Editing a minibinder against CutA

The target is the bacterial divalent-cation tolerance protein CutA.

Target sequence: MDAIVIHCTVPDKRIAKDIAKCILKYRMAACVSAIERVDSLFSWDGEIEKEKEVMLMIKTLRCNFDKIKTLITELHPYNVPEIIALPIVECSKEYLQWLVHETKQQ

Starting binder sequence: MSRRQREELIARLRAAARRLLESGDEDSPRAHAIMSGLAYARRNGIKAAEFGIDEEVLDRFEARFRRFIAQ

All structures and effects described here come from computational predictions of the binding interface, and none has been measured.

The first mutant carries R43Y, which is predicted to strengthen binding. In the binder's second helix, R43 forms a salt bridge with target D12 but also lies against target R14, putting like charges together. Tyrosine keeps the contact with R14 without that repulsion, which may explain the gain. The salt bridge goes, but binder Y40 now hydrogen-bonds to D12, and a few other contacts shift. This mutant becomes the parent sequence, the one on which further edits are made and against which they are judged.

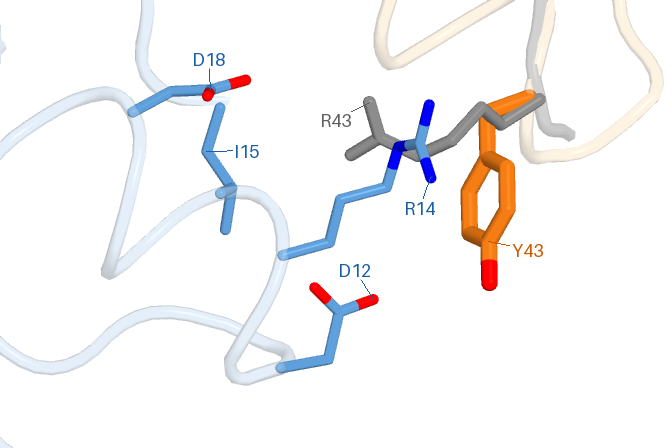
R43Y beside target D12, R14, I15 and D18, with the old side chain in gray, the new one in orange and the target's residues in blue. Only one of the repeated predictions is pictured each time, with dashes for its possible hydrogen bonds; the text counts only contacts that most of the models share.

With M1L and Y43L together, predicted binding is weaker. In the parent sequence, M1 at the binder's N-terminus only grazes target P77, while Y43 rests against target R14. The mutant cannot be placed reliably on the target. Losing the aromatic face beside R14 could matter, but the two edits cannot be separated here, and neither is kept.

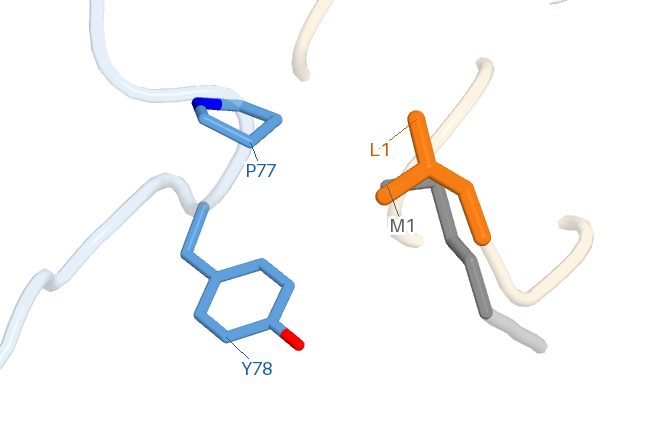
M1L near target P77 and Y78.

Q71L leaves predicted binding essentially unchanged. The binder's last residue trades a backbone hydrogen bond to target K25 for a faint contact, while binder R12 gains a hydrogen bond to the backbone of target T73. The changes may offset each other, and the parent sequence keeps Q71.

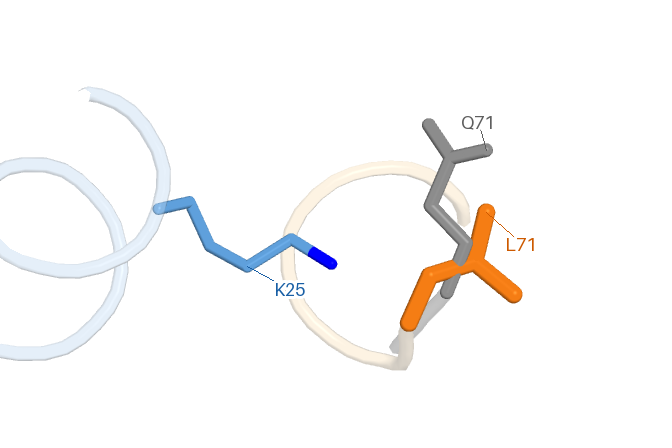
Q71L next to target K25.

F65M is computed to be unfavorable. From the binder's third helix, F65 lies against target D18 and C22, and with methionine there the model finds no dependable binding arrangement. Methionine is also hydrophobic, but a flexible chain is probably a poor substitute for a broad, rigid ring. F65 stays.

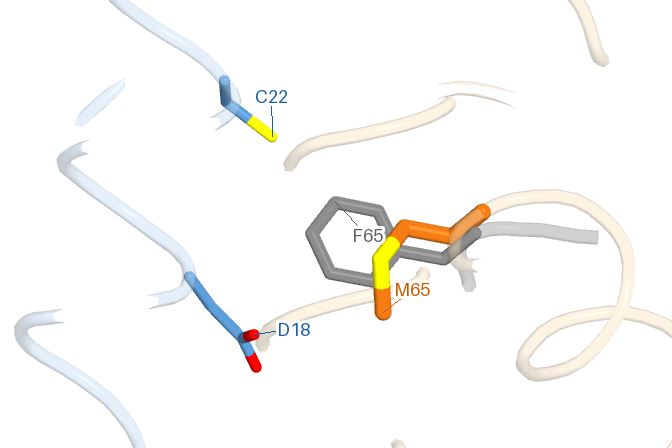
F65M with target D18 and C22.

Combining M1V, H32Y and S36L is predicted to weaken binding. In the binder's second helix, H32 hydrogen-bonds to target Y26, and S36 sits just within reach of target I15, D18 and L75. M1 makes only its glancing contact with target P77. Two larger side chains on this helix might crowd the interface, but the mutant's placement is too uncertain to show it, and no single edit can be blamed. All three are dropped.

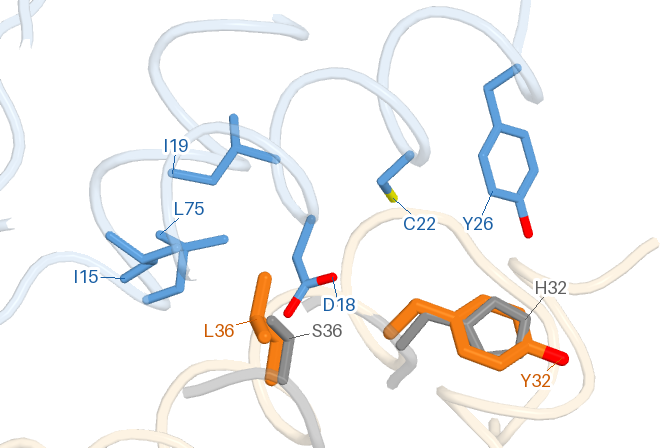
S36L and H32Y among target I15, D18, I19, C22, Y26 and L75.

Predicted binding is stronger with R30T. Near the start of the binder's second helix, R30 lies along target E74 and forms a salt bridge with it, whereas threonine hardly reaches it. Elsewhere, binder R12 gains a hydrogen bond to the backbone of target T73, and binder F68 regains contact with target C22 and a backbone hydrogen bond to target K25. Binder R19 already pairs with E74, so the long arginine may be dispensable, and removing it may let the helices settle more closely. R30T joins the parent sequence.

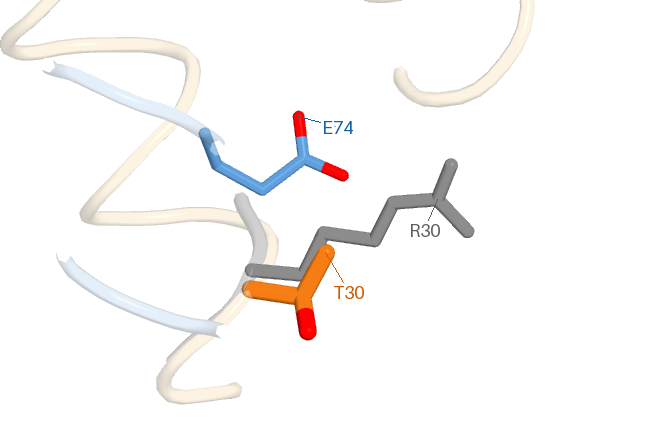
R30T beside target E74.

The charge reversal R66E is predicted to weaken binding. R66, in the binder's third helix, forms a salt bridge with target D18, although it is also near the positive target R14. Glutamate holds no lasting contact with the target. The salt bridge from binder E62 to R14 also disappears, as does the contact of binder F65 with target C22. Pairing with D18 appears to be worth the nearby like charge, and R66 is retained.

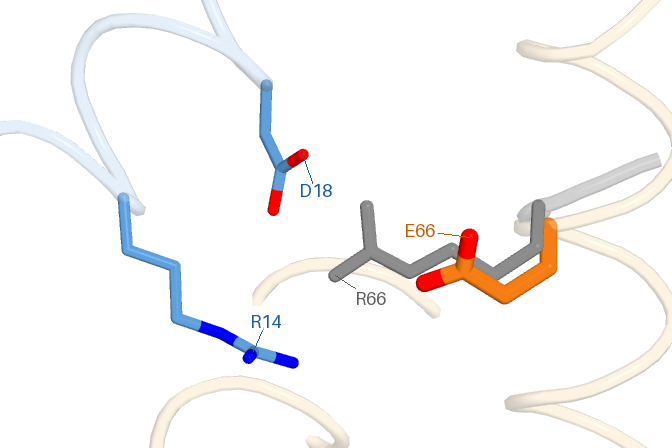
R66E with target R14 and D18.

Y40V is computed to be strongly unfavorable. Y40 reaches from the binder's second helix to contact target D12, R14, I15 and P77, and it hydrogen-bonds to D12. The mutant has no trustworthy position on the target. Valine is short and has no hydroxyl, so it presumably can neither fill this space nor replace the hydrogen bond. The tyrosine stays.

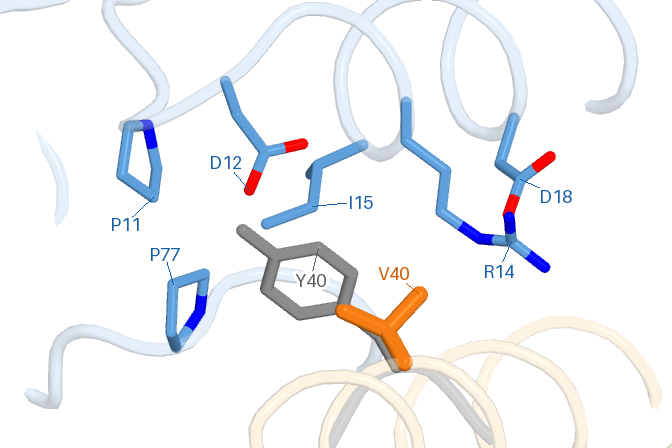
Y40V amid target P11, D12, R14, I15, D18 and P77.

For F65L, predicted binding is much weaker. Leucine only skims target D18 and C22, which the phenylalanine covers. Binder Y40 also loses its hydrogen bond to target D12 and its contact with target R14, and binder R12 lets go of the target T73 backbone. New contacts from binder Y40 to target P11 and binder I69 to target D18 evidently do not compensate. Together with F65M, this suggests that the site needs the size and shape of the ring, so F65 remains.

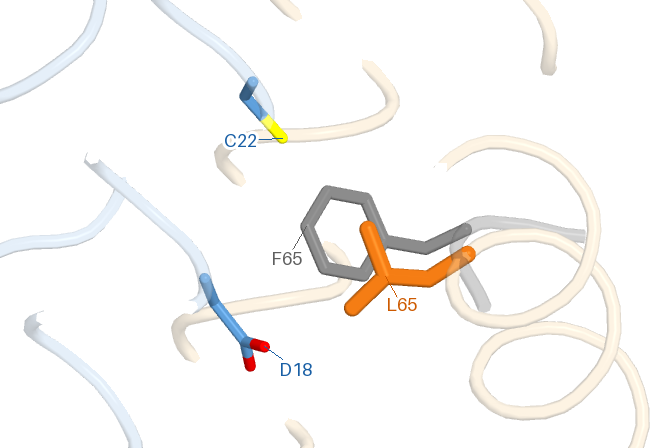
F65L facing target D18 and C22.

E62W is predicted to weaken binding sharply. In the binder's third helix, E62 forms a salt bridge with target R14, and the tryptophan mutant cannot be positioned with any certainty. An aromatic ring suits R14 from binder position 43, but here the negative charge seems to matter, or the bulk may not fit. The edit is discarded.

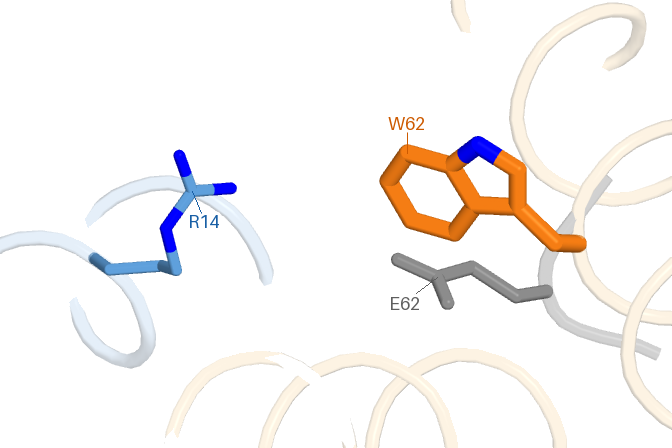
E62W next to target R14.

S36A is computed to be favorable. Serine and alanine both contact target L75 from the middle of the binder's second helix, and the only other change is the loss of the backbone hydrogen bond from binder F68 to target K25. The contacts therefore do not explain the gain. Plausibly, alanine spares the cost of burying a hydroxyl against leucine and also steadies the helix. The parent sequence now carries A36.

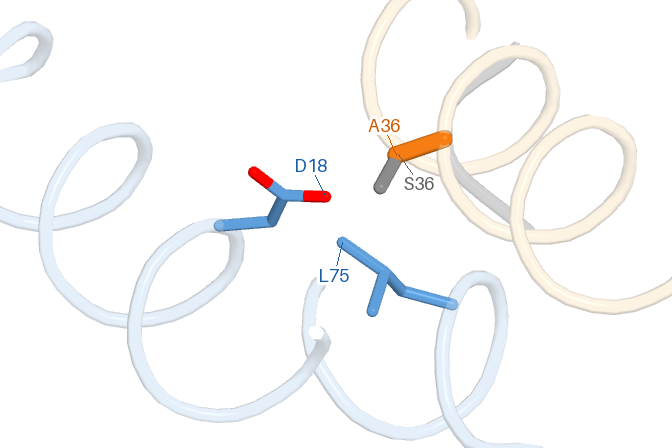
S36A near target D18 and L75.

On its own, M1L gives weaker predicted binding. M1 has no persistent target contact in the current parent sequence. Leucine reaches target Y78, but the salt bridge between binder E62 and target R14 is lost. That exchange may be a poor one, though it is unclear how the terminus affects so distant a pair. The result also means that Y43L need not account for the earlier double mutant's decline. M1 is kept.

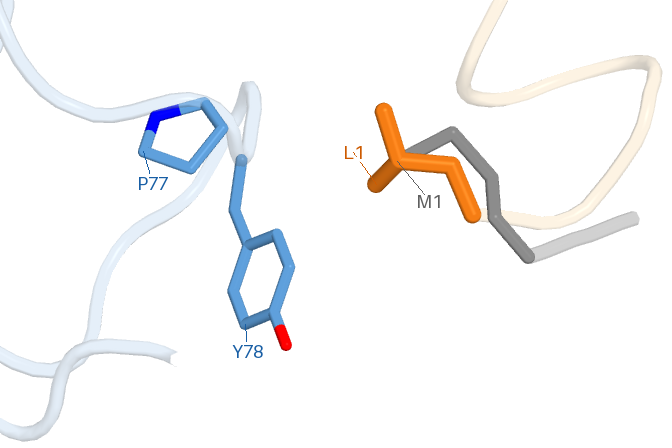
M1L alongside target P77 and Y78.

The mutant with E8D, S28K and F65L is computed to be highly unfavorable. E8, in the binder's first helix, hydrogen-bonds to target N79. Binder S28, in a loop, makes a backbone hydrogen bond to target Y26, and binder F65 covers target D18 and C22. No reliable complex emerges for the mutant. F65L alone already causes a large predicted loss, so little can be learned about the other two edits. None is carried forward.

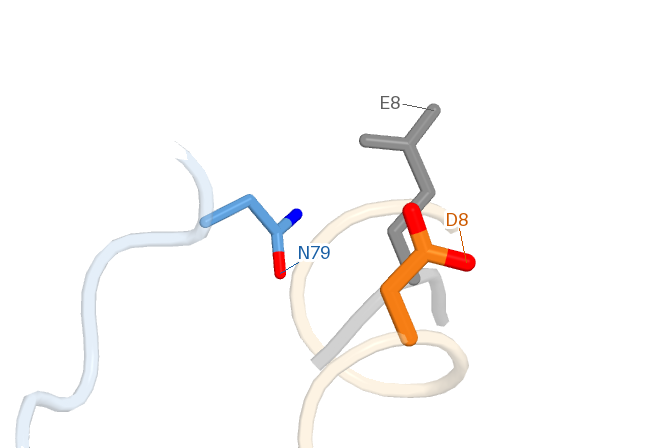
E8D near target N79, with the mutant laid onto the parent sequence's pose.

G37Q with R66Q is predicted to weaken binding greatly. In the binder's second helix, glutamine 37 makes fuller contact with target L75 than glycine does, but glutamine 66 gives up the salt bridge to target D18. Binder E8, L9 and A33 lose their contacts with target N79, P77 and L71, respectively, while binder R12 picks up N79 and A33 picks up target E74. The lost salt bridge echoes R66E, and the long side chain at 37 may also displace the binder, but their shares are unknown. The parent sequence is unchanged.

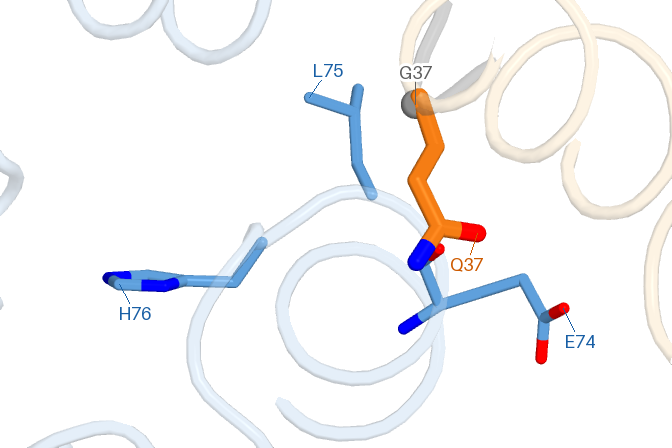
G37Q with target E74, L75 and H76.

E26Y, A49E and I69L together are predicted to strengthen binding. Binder positions 26 and 49 lie in loops and make no sustained target contact before or after. In the third helix, I69 touches target K21, while leucine reaches target C22 as well, and binder F68 recovers its backbone hydrogen bond to target K25. Leucine's different branching may fit this surface better, although no mutant tests it alone. All three edits enter the parent sequence.

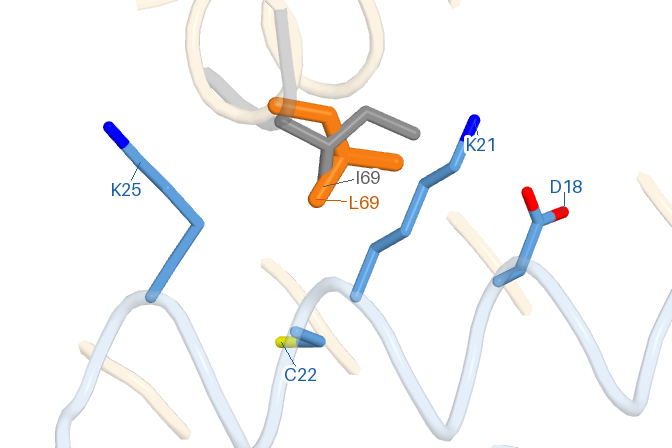
I69L among target D18, K21, C22 and K25.

A15V makes no appreciable difference to predicted binding. Neither side chain engages the target from this position in the binder's first helix. Binder R12 and T30 gain contacts with target N79 and E74, respectively, without a clear benefit, and A15 stays.

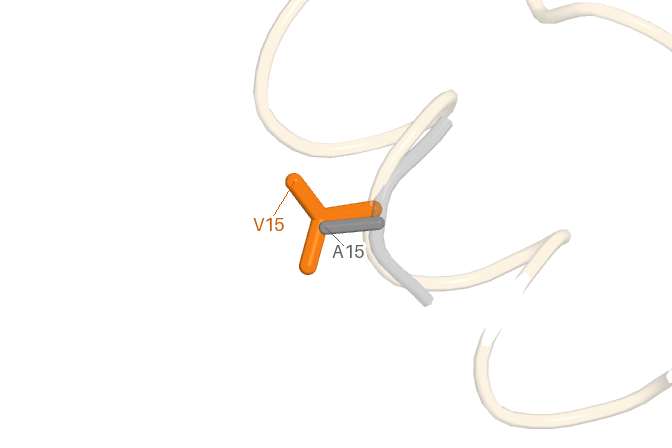
A15V, with no target residue close enough to be drawn.

Predicted binding is far weaker with A33V. From the binder's second helix, A33 contacts target L71, and valine extends to target E74 and L75 too. Its neighbors pay for this: binder I34 loses E74, binder A36 loses L75, and binder Y40 loses target P77. The branched side chain probably acts as a wedge that holds the helix away from the target. Alanine is retained.

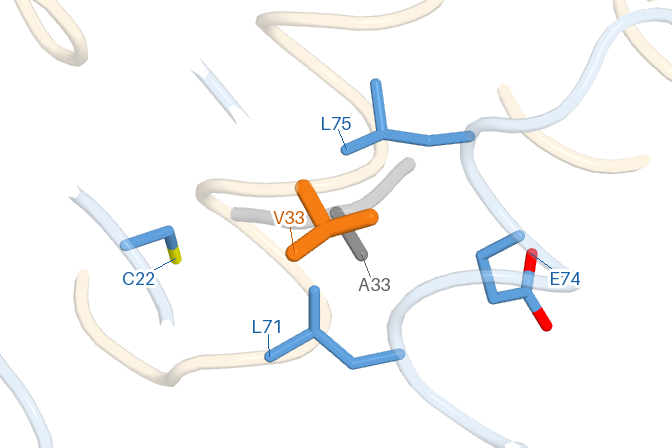
A33V against target C22, L71, E74 and L75.

The pair A36G and G37A is computed to be favorable. It moves a methyl group one step along the binder's second helix, so that position 37 takes over the contact with target L75 and position 36 only brushes it. Binder R12 gains a hydrogen bond to the backbone of target E74 and binder L69 reaches target D18, while binder A33 loses target L71 and binder F65 loses target C22. The methyl may meet L75 better from its new position, but the gain can be assigned only to the pair. Both edits go into the parent sequence.

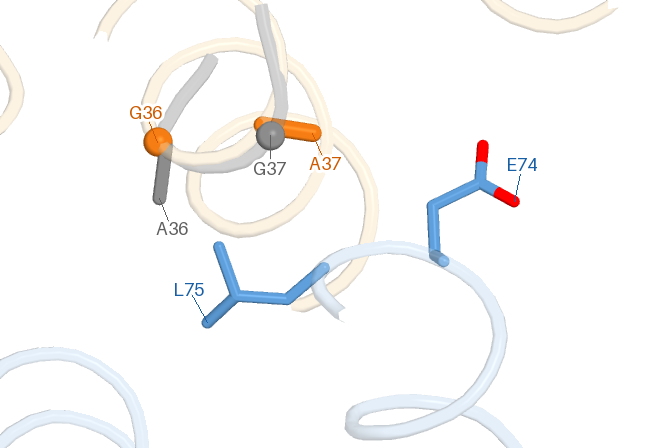
G37A and A36G beside target E74 and L75.

R19Y is predicted to weaken binding severely. R19, in the binder's first helix, forms a salt bridge with target E74, and the tyrosine mutant yields no convincing bound arrangement. With R30 already replaced, this edit removes the remaining positive partner of E74, which likely explains why this arginine is harder to spare. R19 stays.

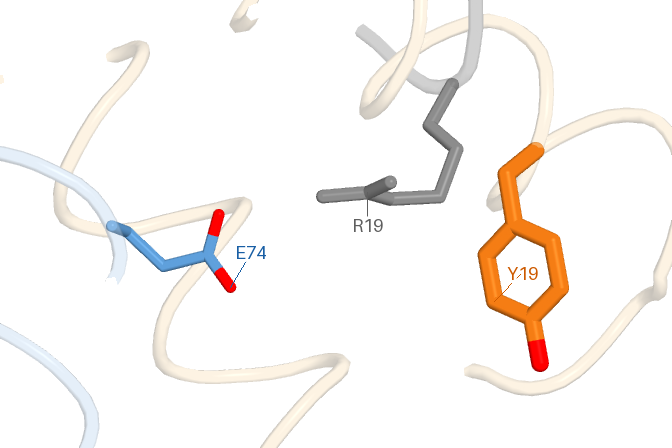
R19Y near target E74.

The best design is the parent sequence carrying E26Y, R30T, S36G, G37A, R43Y, A49E and I69L. Its predicted binding is much stronger than that of the starting binder, and its interface is modelled with confidence.

Final binder sequence: MSRRQREELIARLRAAARRLLESGDYDSPTAHAIMGALAYARYNGIKAEEFGIDEEVLDRFEARFRRFLAQ

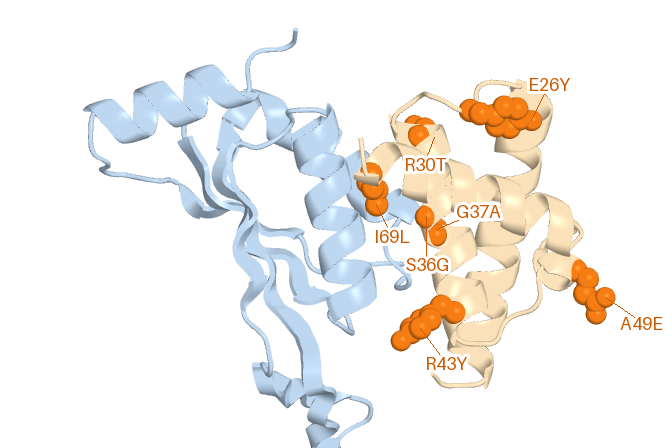
The final complex, with the target in pale blue, the binder in pale orange and the side chains that differ from the start as orange spheres.

Against this face of CutA, the predictions favor a binder whose second helix lies close to target E74 and L75, with alanine or glycine at binder positions 33, 36 and 37. They favor aromatic side chains nearby: binder Y40 across target D12, R14, I15 and P77, binder Y43 against target R14, and binder F65 against target D18. Complementary charges complete the interface, with binder R19 paired to target E74, binder E62 to target R14 and binder R66 to target D18.

The final model also has binder R12 hydrogen-bonding to the backbone of target T73, E74 and H76, binder residues 27 to 29, H32 and F68 gathered around target Y26, and binder L69 against target D18, K21 and C22, though no single edit tests these. The predictions argue against added bulk at binder position 33, smaller nonaromatic side chains at 40 and 65, and loss of the charges at 19, 62 and 66. Arginine is disfavored at 30 and 43 despite its salt bridges, so a contact is best judged by what happens to the rest of the interface when it is made.